A nanobody against the PpiC domain of PrsA

The target is the PpiC domain of the foldase PrsA from Caldanaerobacter subterraneus subsp. tengcongensis: FEVMRARHILVADEKTAEDIYQRLMKGEDFAALAKEYSIDTATKDNGGDLGEFPHGVMVPEFEEAAFSLKLGEISKPVKTQYGYHIIKSEG

The starting binder is a 116-residue nanobody: QLQLVESGGGLVQAGGSMRLSCAASGSISGYDMGWHRQAPGKQRELVAAILGGYTIYDDSVKGRFTISRDNTKNTVYLQMNSLKVEDTAVYYCARISVPLPRNNYWGQGTQVTVSS

The predicted pose of the binder on its target:
């Protein structure tokens, strides 16, 4: 019944997702990039915050990547039916 | 609580066209919206969505279906052209919670039946 908290940035294409990933690795602010670039309207203005969630509720590709992250770790781009996600574990 | 009501479904011959409408009980401005379908014995699957102004389509409907929205009327549309028997399903309008589909708001669905 493991529960985690995460945030994400969703974009339409892989190149944009890779650029954002590199900018995050250089220390750019996750919330600012989410606000500027994310196409997930529900979360973009709140730092990409998804709140807490257990296993079994997210789309499979997202869930696999999210639960593999260590606290504070940022994923490489993750492809889902919605586009490309950059995921950050918040605990 | 947001309510979504689909309309426009029915019986259509293969090769025909049909337009579905989804009326929302409240504002849809600033929310991601989409259409899903569920054929008998299959899981509900994404057909089309508008996410932050971007449109996405399942490969099986690209070039044939068009999603659009009118935020002033709180309405989402699905224009379906060149219909195939395989498009037969219950079509559901949704307010989409990416990547957490359990939090989607769903309409009750409208039946689309494509006859050969």
């Amino acid at each position: 019944f493991e529960v985690m908290r995460a945030r994400h940035i969703l974009v339409a294409d892989e190149k944009t997702a890779e650029d954002i990933y590199q900018r995050l690795m250089k220390g750019e602010d996750f919330a600012a990039l989410a606000k500027e670039y994310s196409i997930d309207t529900a979360t973009k203005d709140n730092g990409g915050d998804l709140g807490e969630f257990p296993h079994g509720v997210m789309v499979p590709e997202f869930e696999e990547a999210a639960f593999s992250l260590k606290l504070g770790e940022i994923s490489k781009p993750v492809k889902t039916q919605y586009g490309y996600h950059i995921i950050k574990s918040e605990g | 609580q947001l309510q979504l009501v689909e309309s426009g479904g029915g019986l259509v011959q293969a090769g025909g066209s049909m337009r579905l409408s989804c009326a929302a009980s409240g504002s849809i401005s600033g929310y991601d919206m989409g259409w899903h379908r569920q054929a008998p014995g299959k899981q509900r699957e994404l057909v089309a969505a508008i996410l932050g102004g971007y449109t996405i389509y399942d490969d099986s409907v690209k070039g044939r279906f068009t999603i659009s929205r009118d935020n002033t009327k709180n309405t989402v549309y699905l224009q379906m052209n060149s219909l195939k028997v395989e498009d037969t399903a219950v079509y559901y309008c949704a307010r989409i919670s990416v990547p957490l589909p359990r939090n989607n708001y769903w309409g009750q669905g409208t039946q689309v039946t494509v006859s050969s």

The target site consists of strand residues His8, Leu10, Leu50 and His85, helical Phe62, and loops bearing Ala12, Ile39 to Ala42, Val57 to Val59, Gln81 and Tyr82. The binder's CDR1 and CDR2 meet the stretch around Ile39 and Thr41, while CDR3 lies along Val57 to Val59. Side chains from CDR2, CDR3 and the framework gather around target Tyr82.

Residues are numbered sequentially along each chain, not by an antibody scheme. All structures and binding effects described here are computed, not measured.

(1) L51Y+V98M is predicted to weaken binding greatly. In the starting design, binder Leu51 rests against target Ile39 and Tyr82, and binder Val98 also meets Tyr82. Larger side chains may crowd this area, but the variant has no reliable modelled pose, and neither mutation can be singled out.

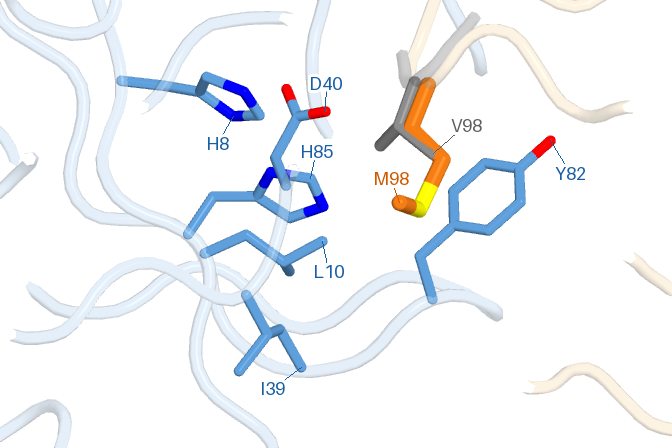
V98M is shown with the old side chain in gray, the new in orange, and target residues including Leu10, Ile39 and Tyr82 in blue. These views use one predicted model apiece and draw its polar contacts as dashes; the description keeps to bonds found in a majority of the models.

(2) With D32Y, predicted affinity falls below that of the start. Binder Asp32 hydrogen-bonds to the side chain and backbone of target Thr41, despite the nearby negative charge of Asp40. Tyrosine engages target Tyr82 instead, and binder Gly52 loses its backbone bond to Ile39. The original polar anchoring seems to be worth more than relief from charge repulsion.

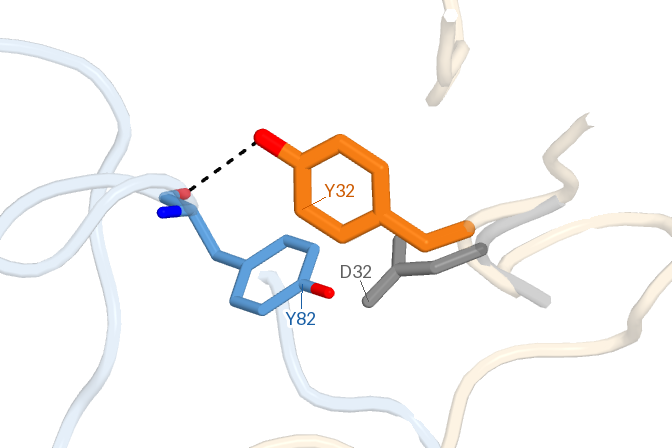
D32Y appears beside target Tyr82, with the old binder laid onto the new pose.

(3) Y54V comes out far ahead in the prediction and becomes the current lead. In CDR2, the tyrosine contacts target Ala12 and Ile39, whereas valine keeps only Ile39. A compact hydrophobic group may let the loop settle more easily, although the contacts alone do not explain so large a gain.

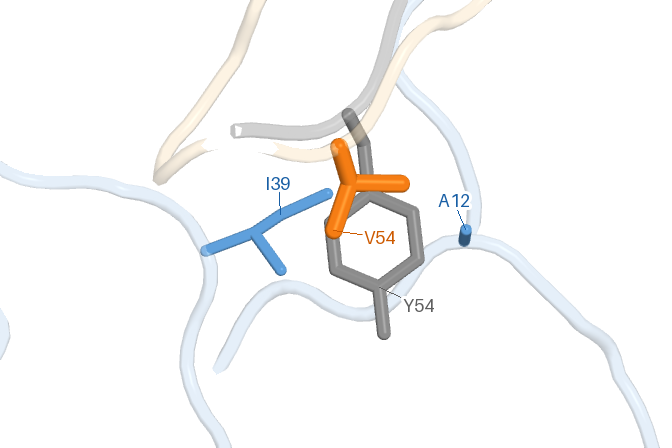
Y54V is shown with target Ala12 and Ile39.

(4) V98P leaves predicted binding about the same and is not retained. At this CDR3 position, proline touches target Leu10 and Tyr82, as valine does in the current lead. Changes elsewhere may offset each other: binder Pro99 reaches target His85, for example, while binder Gly52 loses its hydrogen bond to Thr41.

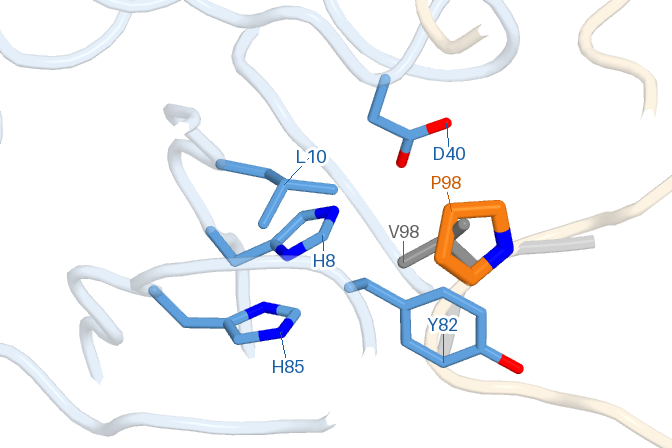
V98P is shown among target residues including Leu10, Tyr82 and His85.

(5) Predicted binding is sharply reduced by L51K+G52W+V54W. All three original CDR2 residues engage target Ile39, through side-chain packing or Gly52's backbone. A charge and two bulky rings plausibly fit poorly around that aliphatic side chain, but the new pose is too uncertain to show how.

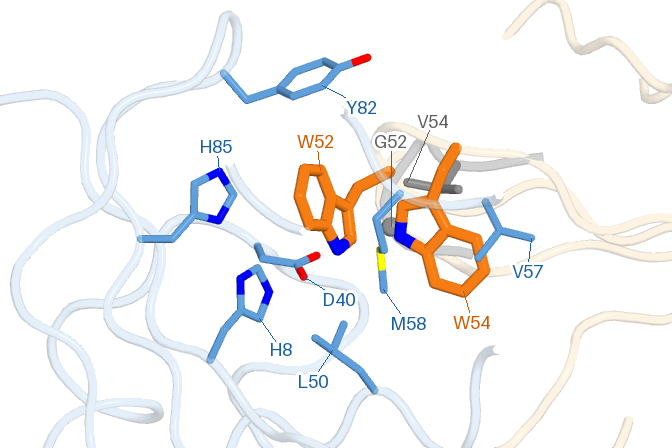
G52W+V54W appears with target residues including Met58 and Tyr82, with the old binder laid onto the new pose.

(6) G52D makes little difference to predicted affinity, so the current lead stands. Aspartate keeps the backbone hydrogen bond to target Thr41 and forms a salt bridge with Lys44, but exchanges glycine's backbone bond to Ile39 for packing. The new charge pair may merely repay that loss.

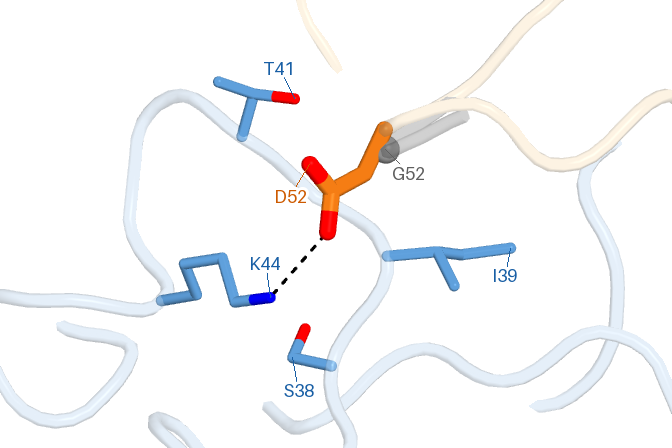
G52D is shown with target Ser38, Ile39, Thr41 and Lys44.

(7) I96L+V98P+R102S comes out roughly level in the prediction and is set aside. In CDR3, position 96 loses its contact with target Tyr82, and Ser102 only grazes Val57, against which arginine packs. Pro98 preserves valine's contacts, and binder Pro99 gains target His8 and His85, perhaps in compensation.

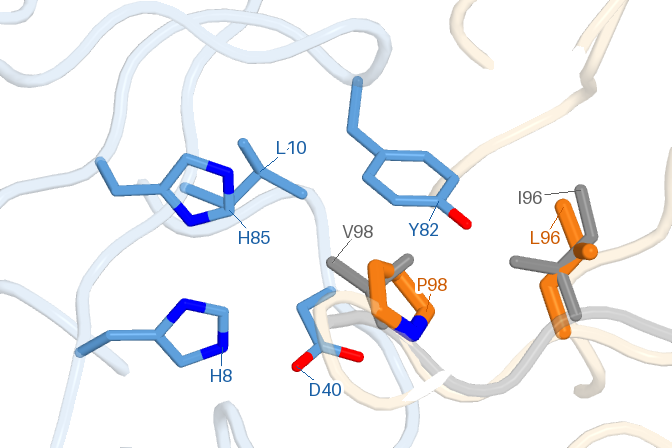
I96L+V98P is shown with target residues including His8, Tyr82 and His85.

(8) Predicted affinity falls steeply with G30T+D32W+L100I. In the current lead, Gly30 brushes target Thr41, Asp32 hydrogen-bonds to it, and Leu100 lies against target Val57 and Met58. The variant has no dependable pose. Loss of Asp32 is a reasonable suspect given variant 2, but its effect is not isolated.

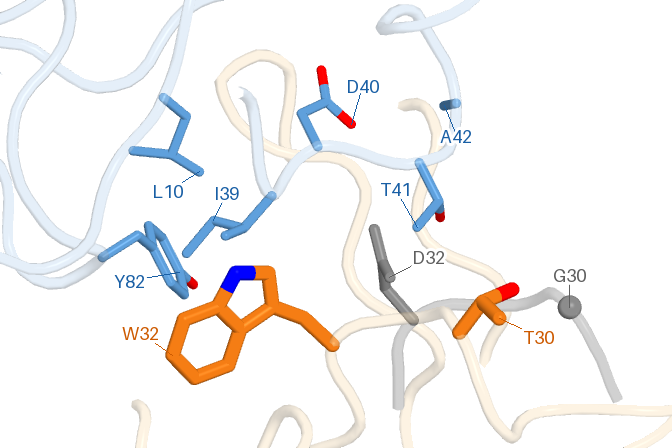
G30T+D32W is shown near target residues including Asp40, Thr41 and Ala42.

(9) S97R+V98P+L100S is predicted to strengthen binding, and all three mutations join Y54V in the current lead. Ser100 trades leucine's packing against target Val57 for a hydrogen bond to its backbone, while still touching Met58. Arg97 just reaches target Ala42, whereas Ser97 has no stable partner. Pro98 keeps Leu10 and Tyr82, and neighbouring Pro99 gains target Tyr82 and His85. Since V98P alone is neutral, the benefit presumably involves the other mutations or the combination.

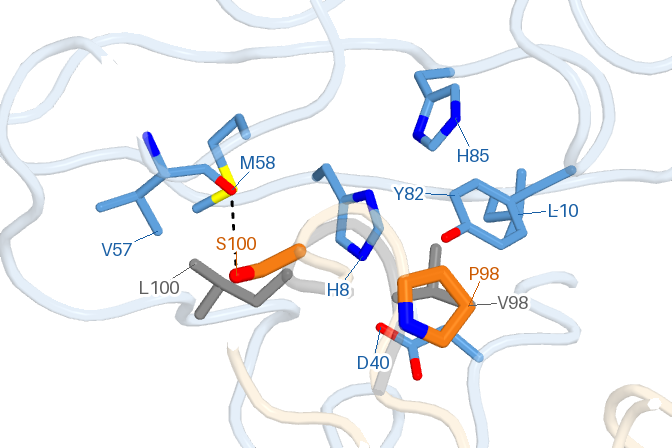
V98P+L100S is shown with target residues including Leu10, Val57, Met58 and Tyr82.

(10) Predicted binding is essentially unchanged by G52S, and glycine stays. Serine hydrogen-bonds to target Thr41 and the Ile39 backbone, where glycine now bonds only to Ile39. Extra hydrogen bonds may bring little when the same groups must give up water to form them.

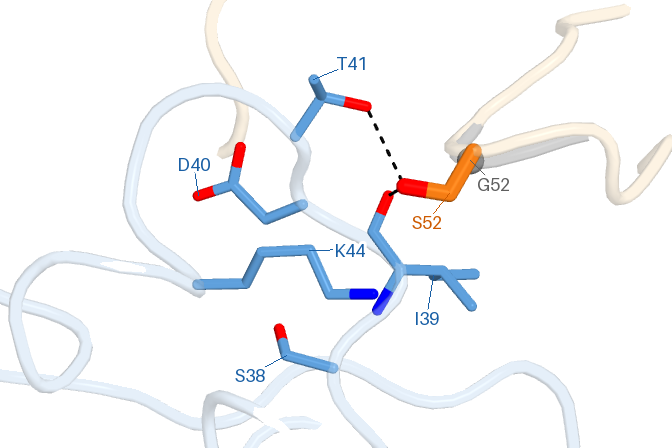
G52S is shown with target residues including Ile39 and Thr41.

(11) G30Q has no appreciable effect on predicted affinity and is not carried forward. Glycine and glutamine both only skim target Thr41, suggesting that this CDR1 position is peripheral. Binder Gly52 regains its backbone bond to Thr41 without evident benefit.

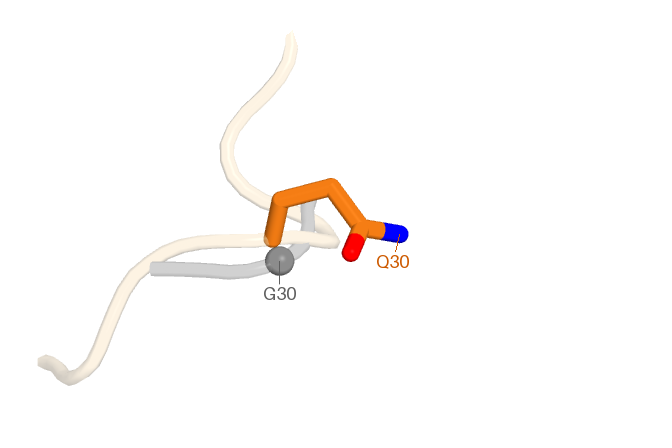
G30Q is shown with no target residue close enough to be drawn.

(12) G30D+R102S+N103Y roughly ties with the current lead in the prediction and does not replace it. Asp30 remains at the margin of target Thr41. Ser102 hydrogen-bonds to the backbone of target Val57, and Tyr103, replacing an unengaged asparagine, packs against that valine. These contacts may simply substitute for the packing of Arg102.

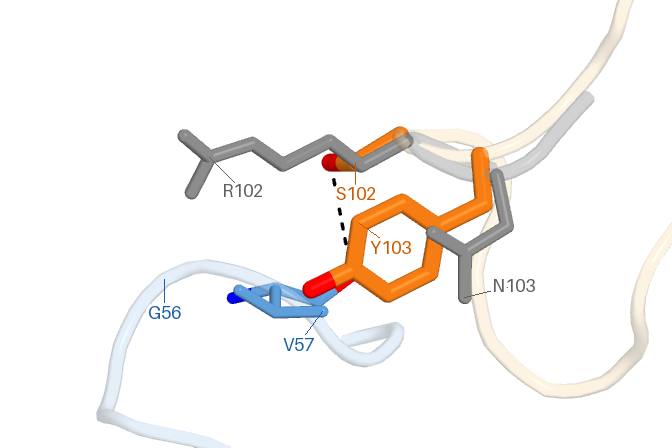
R102S+N103Y is shown beside target Gly56 and Val57.

(13) R102W comes out behind in the prediction. Tryptophan retains the contact with target Val57 and adds a hydrogen bond to the Gly56 backbone, but binder Pro99 loses target Tyr82 and His85. The ring may shift CDR3 unfavorably, though gains elsewhere leave the explanation uncertain.

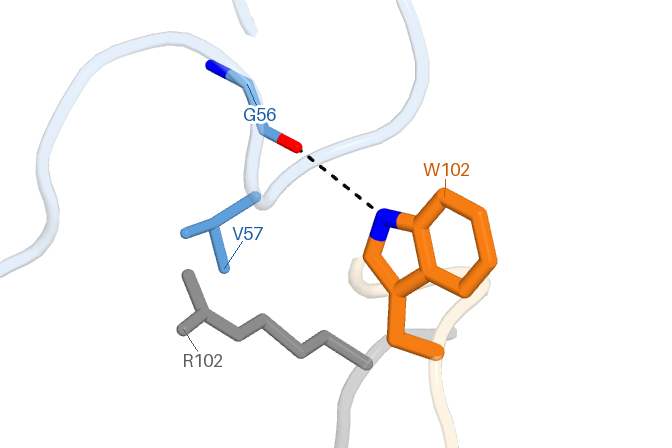
R102W is shown beside target Gly56 and Val57.

(14) G52L+V54M+P99F greatly reduces predicted binding. In the current lead, Gly52 and Val54 sit by target Ile39, while Pro99 nestles among target Leu50, Met58, Phe62, Tyr82 and His85 and shares a backbone hydrogen bond with Val59. Phenylalanine may spoil that fit, but with three mutations and no trustworthy pose, the cause remains open.

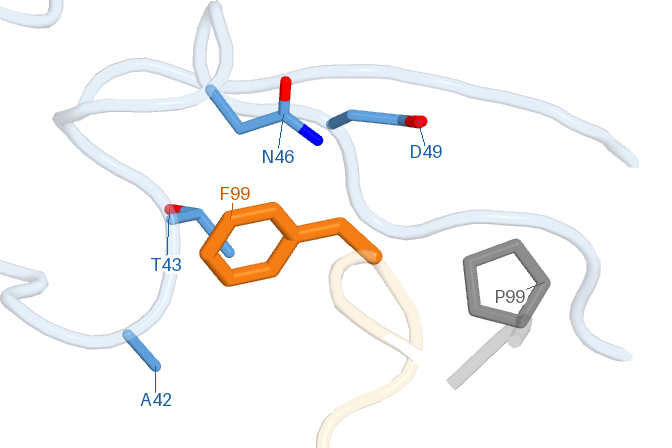
P99F appears with target Ala42, Thr43, Asn46 and Asp49, with the old binder laid onto the new pose.

(15) With S100F, predicted affinity holds about steady, and serine is kept. Phenylalanine lies against target Val57 and Met58, giving up serine's hydrogen bond, so nonpolar packing seems a workable alternative here. Binder Pro99 again loses target Tyr82 and His85, which suggests that this loss alone does not explain variant 13.

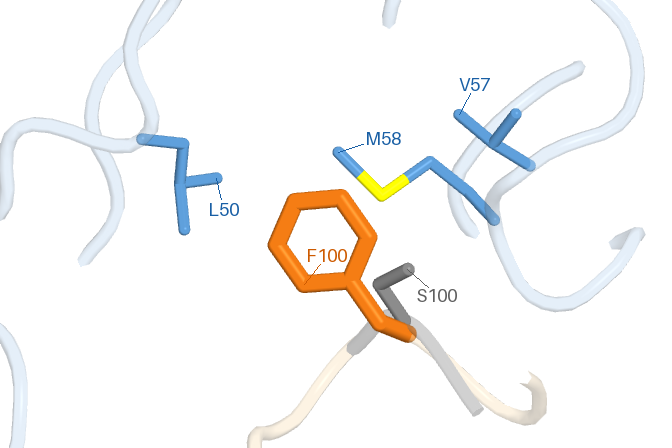
S100F is shown with target Leu50, Val57 and Met58.

(16) Predicted binding is slightly improved by I96L+R102S, and both mutations enter the current lead. Position 96 gives up a faint contact with target Tyr82, and position 102 largely withdraws from Val57. These contacts do not account for the small gain. The pair is neutral alongside V98P in variant 7, so its effect may depend on the surrounding loop.

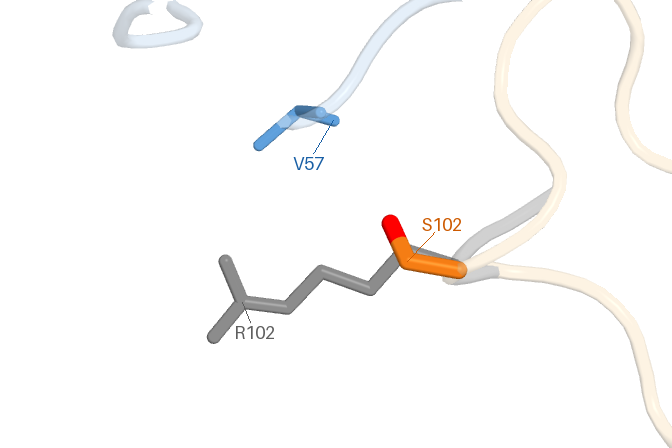
R102S is shown beside target Val57.

(17) L51K+P98M+S102W falls far behind in the prediction. It replaces Leu51, which contacts target Ile39 and Tyr82, Pro98, which contacts Leu10 and Tyr82, and the lightly engaged Ser102. No reliable pose emerges. Each new residue also appears in an earlier variant with reduced predicted binding, so any of them could contribute.

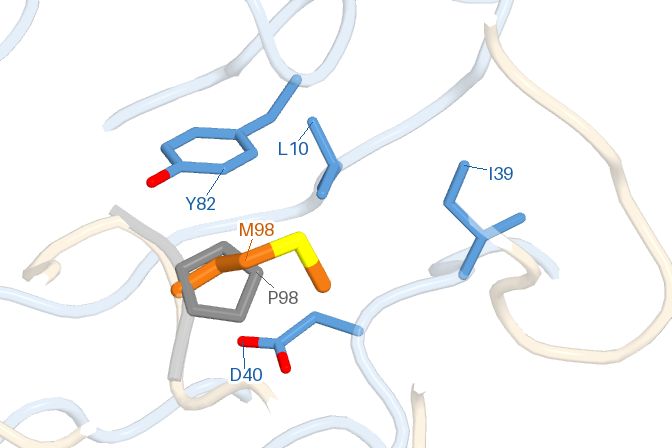
P98M is shown with target Leu10, Ile39, Asp40 and Tyr82.

(18) D32E is predicted to weaken binding severely. Glutamate keeps the charge but adds a methylene group, and the pose becomes uncertain. Together with D32Y, this suggests that the hydrogen bonds to target Thr41 depend on aspartate's particular reach.

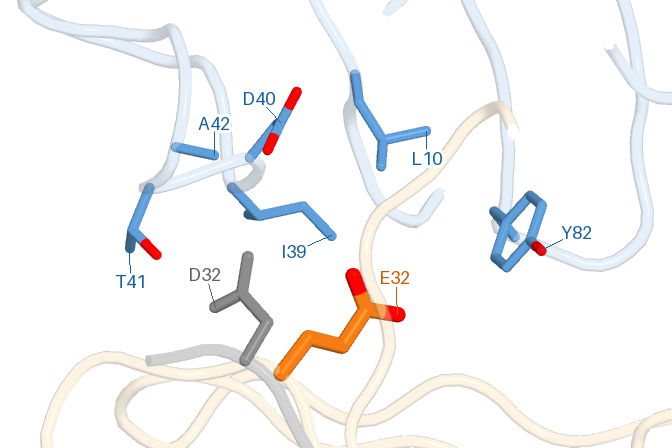
D32E is shown with target residues including Asp40 and Thr41.

The best design overall is variant 16, which carries Y54V+I96L+S97R+V98P+L100S+R102S. Its interface is modelled with confidence, and its predicted binding is far stronger than that of the start.

Its sequence is: QLQLVESGGGLVQAGGSMRLSCAASGSISGYDMGWHRQAPGKQRELVAAILGGVTIYDDSVKGRFTISRDNTKNTVYLQMNSLKVEDTAVYYCARLRPPSPSNNYWGQGTQVTVSS

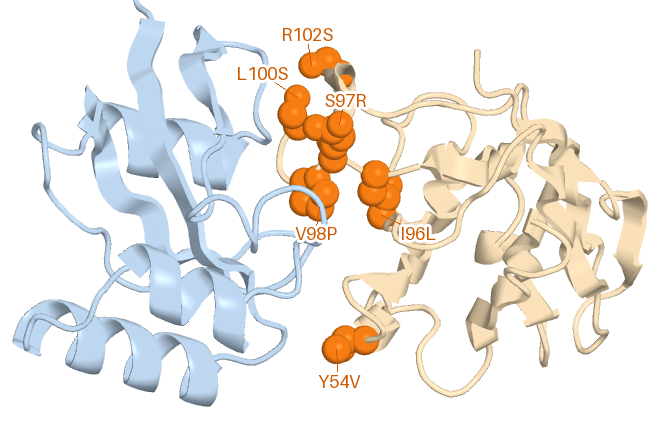
The final complex is shown with the target in pale blue, the binder in pale orange, and side chains that differ from the start as orange spheres.

The predictions favor a binder that covers this target's hydrophobic surface with compact side chains. In CDR3, Pro99 occupies the patch formed by target Leu50, Met58, Phe62, Tyr82 and His85, with proline or valine at position 98 against Leu10 and Tyr82. Binder Leu46 and Leu51 also meet Tyr82, and valine is much preferred to tyrosine at position 54, beside target Ile39. The clearest polar preference is for binder Asp32 opposite target Thr41.

There is more freedom at binder position 52, which accepts glycine, serine or aspartate, at position 100, which accepts serine or phenylalanine, and at peripheral position 30. The predictions disfavor lengthening Asp32 and placing tryptophan at 102. They also disfavor bulk or charge at 51 and larger hydrophobic residues at 52, 98 and 99, though that evidence comes only from combined mutations. An added hydrogen bond or salt bridge does not by itself raise predicted affinity.